The target was Regulator of RpoS from an uncultured archaeon, possibly a single domain of that protein.

Target sequence: MAKILIIEDEPDVAESERMLLERDDFTVEIALGGAEGIRKIKSAKPNLIVLDLLMPMVSGTDVLDFLKKNGIGIPVVVATALSSVKGTRTELEKSYRIDGFVSKTYLAEDLVREVRSVLQMRKSIKGKD

Starting minibinder sequence: SPERLSALVQKARPIIAEYLEEYVGEYLEEKRRLGLSPGEASAAARRASHALARKIVREVKRRYGVRLSRHEKQAIQFKAVLRFKKRVSELQ

Folding the sequences together gives this model.
Amino acid sequence: MAKILIIEDEPDVAESERMLLERDDFTVEIALGGAEGIRKIKSAKPNLIVLDLLMPMVSGTDVLDFLKKNGIGIPVVVATALSSVKGTRTELEKSYRIDGFVSKTYLAEDLVREVRSVLQMRKSIKGKD
Amino acid sequence: SPERLSALVQKARPIIAEYLEEYVGEYLEEKRRLGLSPGEASAAARRASHALARKIVREVKRRYGVRLSRHEKQAIQFKAVLRFKKRVSELQ
């Protein structure tokens, strides 16, 4: 049972994401904002992070900077309203590793599928020996 | 709407390009002149990138005569911050 950390400053969005993931048997923790997210990356030791980019104060790029600076390889699925802006994923990937990318418009359709796909890929890589 | 958000971000891109070197340059000079530690440099970069982001929002409003929602401001700001971080990385 994979443990998912949602980092999202809007409580209603975070709860919607949690409900979708828990319906599919994931264990979920929520961090309401980037600062709490950074703290919970350490304490919860999640198997995957669902990350919003557009947060006040400590933004999604601050969380990504933290992961990169500390060599933390937890896979990241970005869930963002910016998915509608052409080139967003490509621009982000020039600086950061992004394992999955989901539109906030299509959370109900895409979130669980993307999370499963990313986790399944990690199992394939780790099981290679 | 997704279309409006995309259009606003595209309008912001040339304005970001216009101011980018000034804000990145001021940050890099501060870092060099003061001999900032990694933590101090991170805080200074955050301040400089957010200053750029605020400038871009003001310019979009002024040049295009538009009102921006909170979410639209955040999107423009995110693109400015991302571009700032990328440019700093290219110069180091």

All structures and binding effects described here came from computation, and none was measured.

The first mutant, Q74R+K85T in binder helix 3, ranked lower than the starting design and could not be placed reliably on the target. In the parent, Q74 had rested against target L54, while K85 had formed a hydrogen bond with target T61 and a salt bridge with D65. Threonine is short and uncharged, so losing the lysine's bonds was a plausible cause.

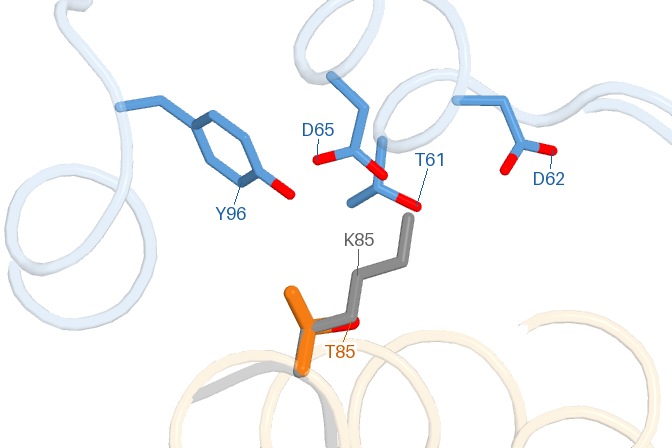
K85T overlaid on the parent's pose near target T61, D62, D65 and Y96, with the old side chain gray, the new one orange and target residues blue. Throughout, dashed lines are the polar contacts of just the one model drawn; the text goes by what most predictions agree on, which may be fewer bonds.

S42E+K86R ranked far higher and became the parent. In helix 2, S42 had lacked a stable partner, whereas E42 formed a salt bridge with target K69. In helix 3, R86 lay against the like-charged target K94, as the lysine had, and A75 gained contact with target L54. The added charge pair may have helped, although the substitutions were not tested separately.

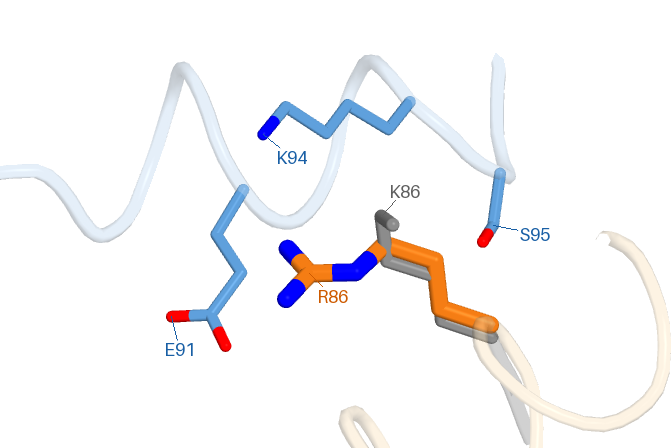
K86R beside target E91, K94 and S95.

Predicted affinity was far lower for L5T+F78M, which had no dependable binding pose. L5, in helix 1, had only grazed target A81, S84 and V85, but F78, in helix 3, had occupied a largely hydrophobic patch formed by target L53, L54, V58, T61, L82 and L92. Flexible methionine may have filled it less well, though the polar threonine could also have contributed.

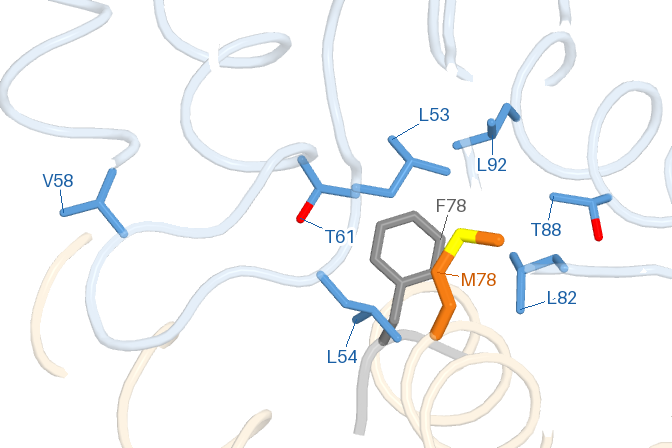
F78M among target L53, L54, V58, T61, L82, T88 and L92.

E42R+Q74R ranked level with the parent, which was retained. R42 replaced the salt bridge to target K69 with a like-charge contact. R74 reached further than glutamine, pairing with target D9, hydrogen bonding to the L54 backbone and lying along the L54–P56 loop, while binder H71 gained contact with target A81. These gains and losses may have cancelled.

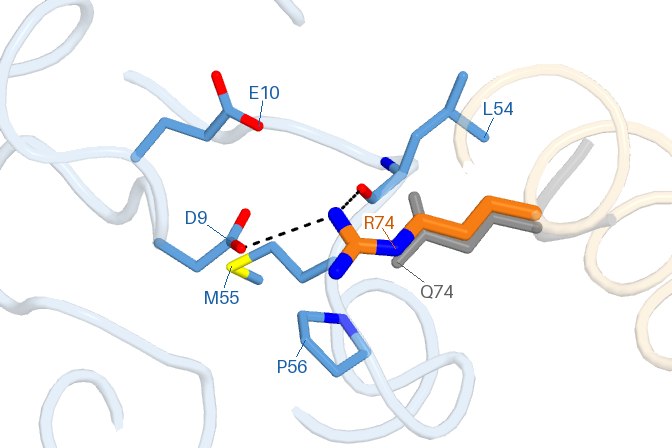
Q74R near target D9, E10, L54, M55 and P56.

The helix 3 mutant F78N+K79Y+L82R underperformed by a wide margin in silico, and its placement was uncertain. It removed the ring from the hydrophobic patch, the bonds from K79 to target T88 and E91, and the leucine lying against target E91 and L92. Polar side chains at 78 and 82 probably suited the target's leucines poorly.

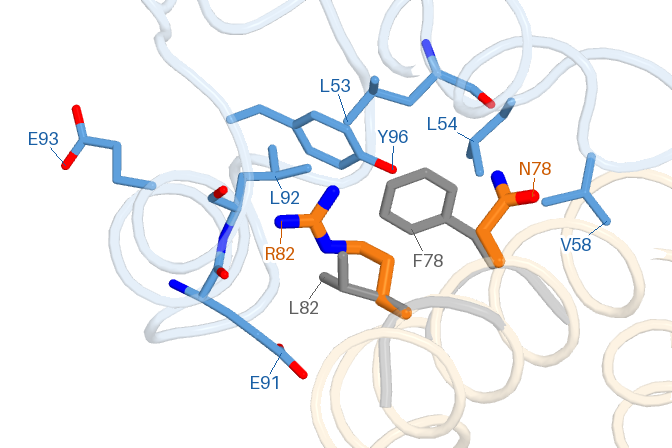
F78N and L82R overlaid on the parent's pose near target L53, L54, V58, E91, L92, E93 and Y96.

F78L+R86V left predicted affinity essentially unchanged and was not carried forward. L78 reached only target L53 and L82, and binder H71 and A75 lost target L54, although H50 gained target V58. V86 still met target K94, now without a like charge. A smaller hydrophobe was thus tolerated at 78, possibly because reduced repulsion at 86 compensated.

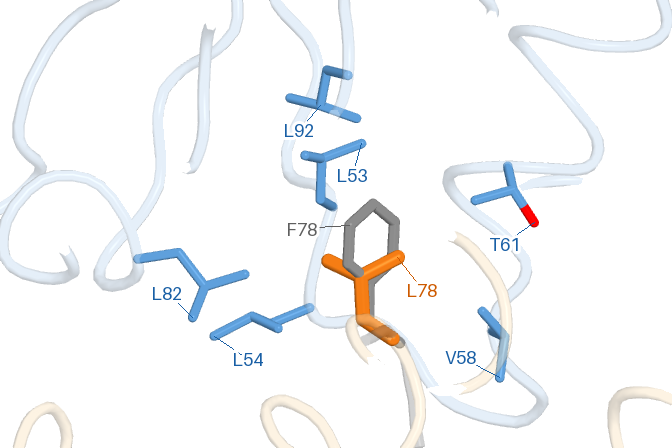
F78L among target L53, L54, V58, T61, L82 and L92.

For V81M+R86N, both in helix 3, the ranking was also about the same, and the parent stood. M81 lost the valine's contact with target V58. Neutral N86 stayed against target K94 and added hydrogen bonds to S95 and the E91 backbone, but these brought no net benefit in this combination.

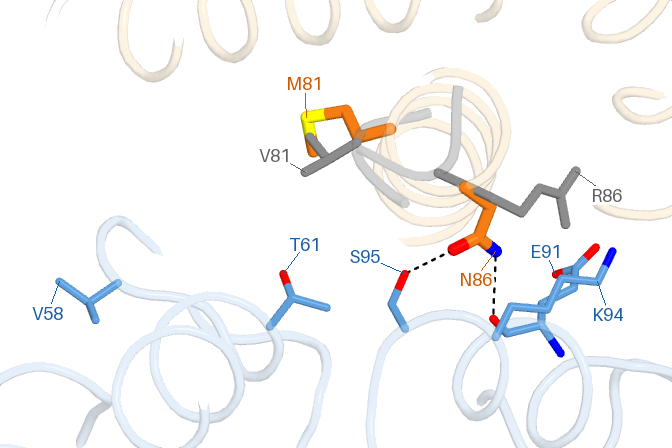
R86N and V81M near target V58, T61, E91, K94 and S95.

R46H+L82E+R83Y ranked far lower, with no well-defined complex. R46, in helix 2, had formed a salt bridge with target D62, which the shorter, mostly neutral histidine was unlikely to preserve. E82 would have put a carboxylate beside target E91 and L92. Either seemed a likelier cause than the change at R83, which had had no consistent partner.

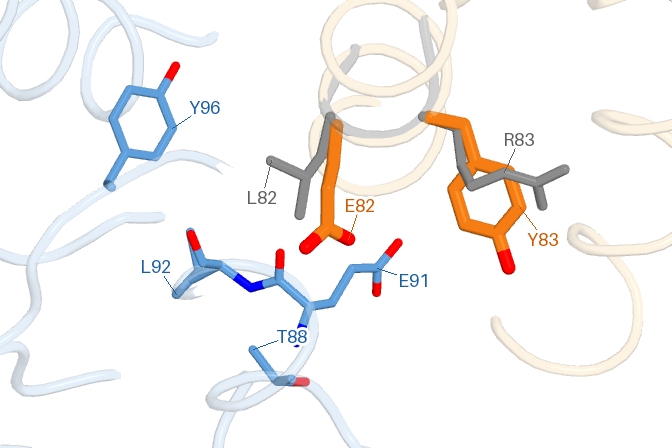
L82E and R83Y overlaid on the parent's pose near target T88, E91, L92 and Y96.

In helix 1, S6A+V9L gave far lower predicted affinity. A6 kept the serine's slight contact with target V85 but not with S84, and L9 lay against V85 as valine had. Elsewhere, binder H71 lost target L54. These small differences did not explain so large a drop.

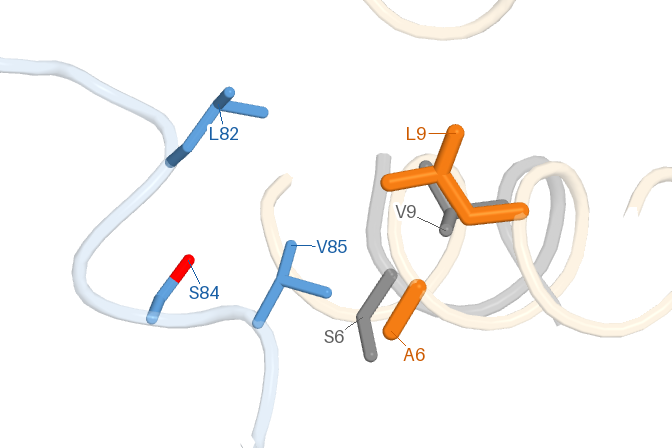
V9L and S6A near target L82, S84 and V85.

P2K+H50A+F78D fell far below the parent in rank and yielded no trustworthy pose. P2 in helix 1 had only skimmed target S84, and H50 in helix 2 had only skimmed target M57 and V58. Aspartate at 78 was the likeliest cause, since burying a charge among leucines is costly.

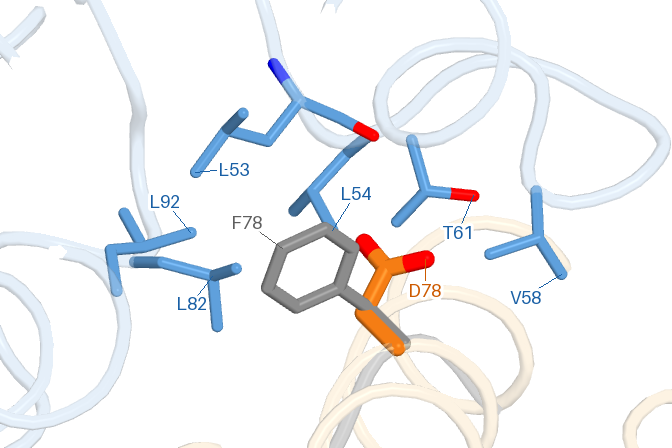
F78D overlaid on the parent's pose among target L53, L54, V58, T61, L82 and L92.

Q77E+K85L+R86E, all in helix 3, underperformed heavily in silico, and its binding mode was unresolved. Q77 had been in marginal contact with target V58. Although E86 could in principle have paired with target K94, L85 could not maintain the salt bridge to target D65, and the added negative charge may have disfavored a surface bearing D62, D65 and E91.

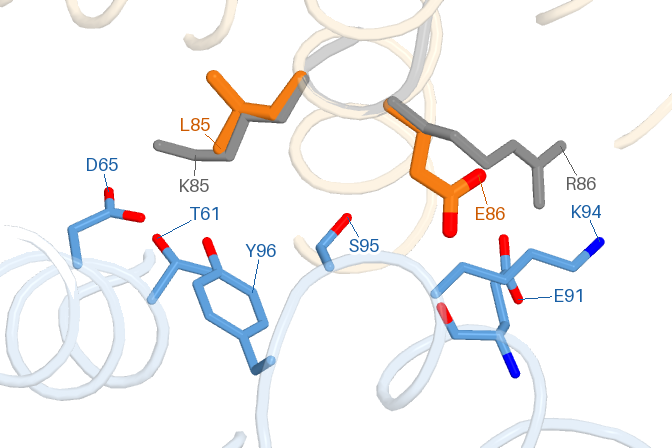
K85L and R86E overlaid on the parent's pose near target T61, D65, E91, K94, S95 and Y96.

Q74R+K79F+R83N strongly outperformed the parent in silico and replaced it. F79 exchanged the lysine's bonds to target T88 and E91 for packing across target L82, V85, T88 and E91, and binder L5 settled against target V85. R74 only brushed target L54 and P56, N83 brushed E91, and binder H71 and A75 lost L54. The added nonpolar burial at 79 was the most plausible source of the gain, though it was not isolated.

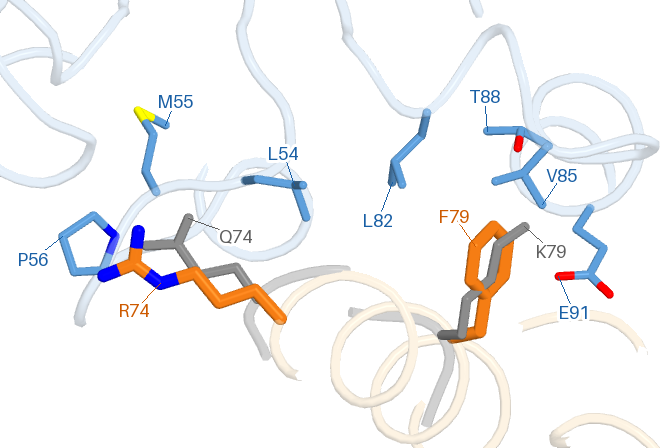
K79F and Q74R near target L54, M55, P56, L82, V85, T88 and E91.

Against this new parent, R13D+V81L ranked far lower. R13, in helix 1, had formed a salt bridge with target E91 and a hydrogen bond to the target K86 backbone; aspartate made neither. L81 lost a faint contact with target T61, and F79 lost E91. Binder R86 paired with E91 instead, apparently without making up for the charge reversal.

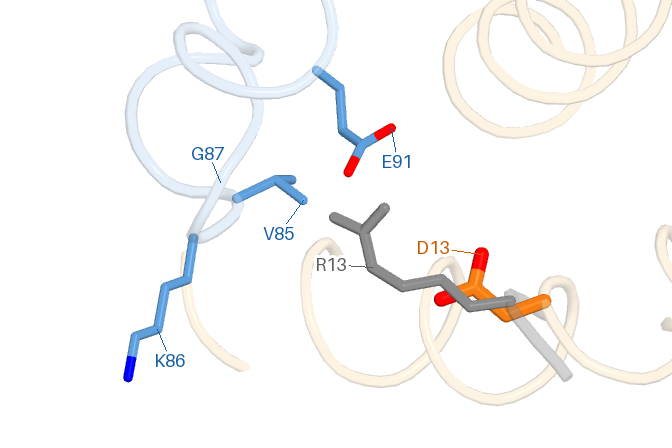
R13D near target V85, K86, G87 and E91.

With R74Q+L82E, predicted affinity was again far lower. Q74 retained a slight contact with target L54, whereas E82 gave up packing against target E91 and L92 for a hydrogen bond to S95. Since glutamine at 74 had served in earlier parents, replacing the hydrophobe at 82 with an acid was the more probable cause.

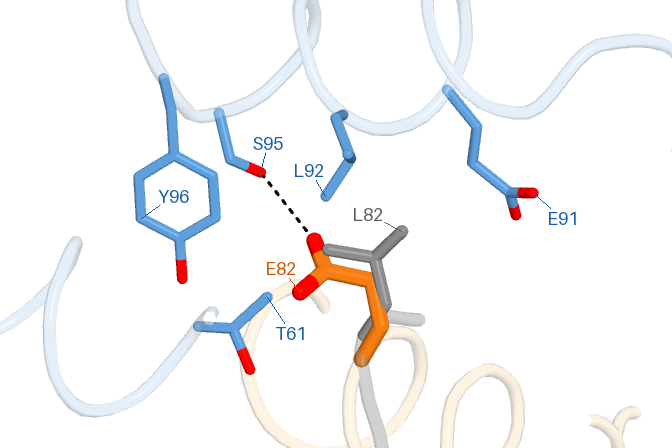
L82E near target T61, E91, L92, S95 and Y96.

S6E+R46K+F79L ranked far below the parent. E6 gained packing with target V85 and a hydrogen bond to the K86 backbone, and binder R86 shifted from like-charge contact with target K94 to pairing with E91. However, K46 lost the arginine's bonds to target D62 and the M57 backbone, and L79 kept only a trace of contact with E91. Arginine's reach and the ring's breadth may both have mattered beyond charge and hydrophobicity.

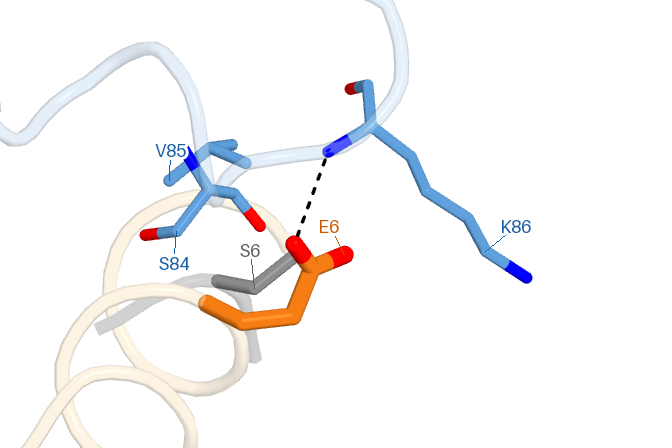
S6E near target S84, V85 and K86.

L5F+R74Y underperformed the parent in silico. F5 lay against target A81 instead of V85, Y74 made fuller contact with target L54 and P56, and binder H71 gained a hydrogen bond to target E10. Losing the leucine's fit against V85 may have outweighed these additions.

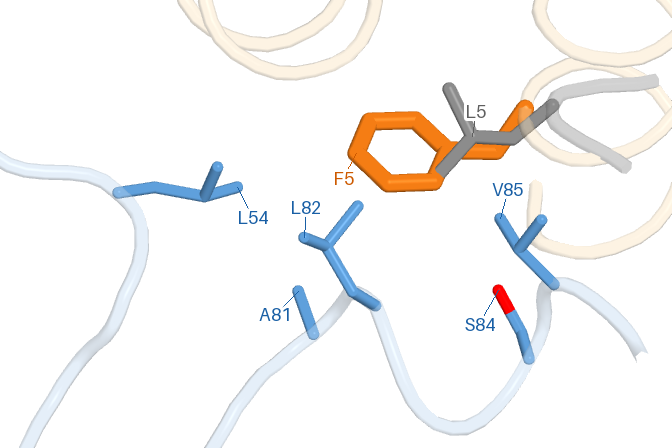
L5F near target L54, A81, L82, S84 and V85.

The helix 1 mutant S6H+Q10M had comparable predicted affinity and was not adopted. H6 sat more closely against target V85 and K86 than serine had, and hydrogen bonded to the K86 backbone. M10, like glutamine, merely grazed those residues. Extra contact at this edge appeared to add little.

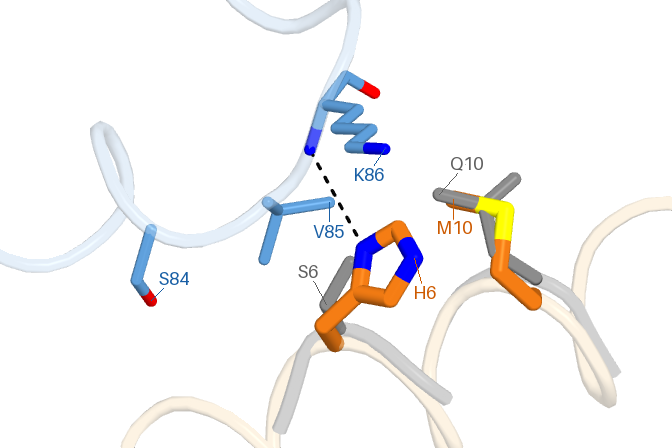
S6H and Q10M near target S84, V85 and K86.

R74W+F79Y+R86N ranked alongside the parent without displacing it. W74 covered the target L54–P56 loop, Y79 kept the ring's contacts and added a hydrogen bond to target T88, and N86 again bonded to target S95 and the E91 backbone. Other small gains came with losses, possibly offsetting: L5 left target V85, F78 left target L54, and K85 lost its hydrogen bond to target T61.

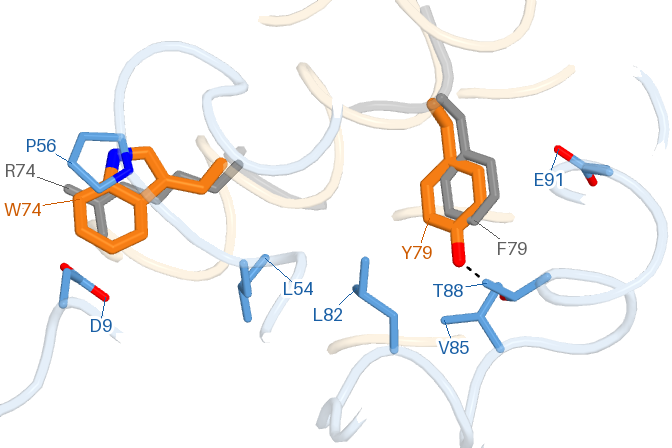
F79Y and R74W near target D9, L54, P56, L82, V85, T88 and E91.

Predicted affinity was lower for V9I+E42Q+R46M. I9 preserved the contact with target V85, and Q42 was as loosely associated with target K69 as E42 had been in this parent. M46 lost the bonds to target D62 and the M57 backbone, again suggesting a role for the arginine.

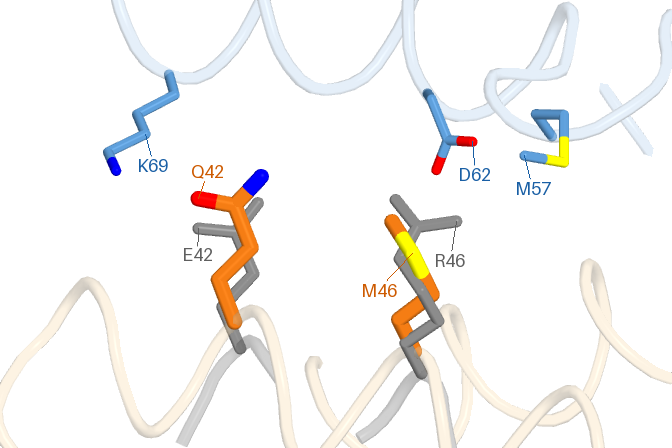
R46M and E42Q near target M57, D62 and K69.

The best design overall carried S42E+Q74R+K79F+R83N+K86R. It ranked far higher than the starting design, and its interface was predicted with confidence.

Final sequence: SPERLSALVQKARPIIAEYLEEYVGEYLEEKRRLGLSPGEAEAAARRASHALARKIVREVKRRYGVRLSRHEKRAIQFFAVLNFKRRVSELQ

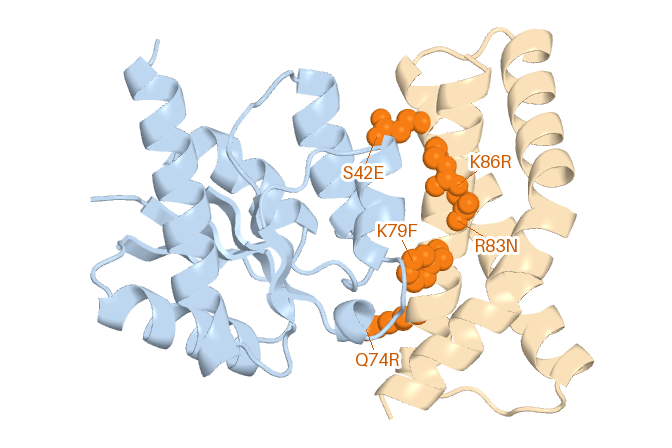
The whole final complex, with the target pale blue, the binder pale orange and side chains that differ from the start as orange spheres.

The predictions favored a hydrophobic core on binder helix 3: phenylalanine at 78 against target L53, L54, T61 and L82 (leucine was tolerated in one combination), an aromatic ring at 79 over target L82, V85, T88 and E91, and leucine at 82 beside target L92. Helix 1 extended this core with L5 and V9 against target V85. Around it, they favored long basic side chains facing the target's acids, with binder R13 at E91, R46 at D62 and K85 at D62 and D65. Binder positions 74 and 86 accepted varied chemistry, and additional hydrogen bonds at the edges did not by themselves predict a gain. Because substitutions were always combined, these assignments remained inferences, but the predictions consistently disfavored mutants with polar or charged residues at 78 or 82, and those that replaced R13, R46 or K85.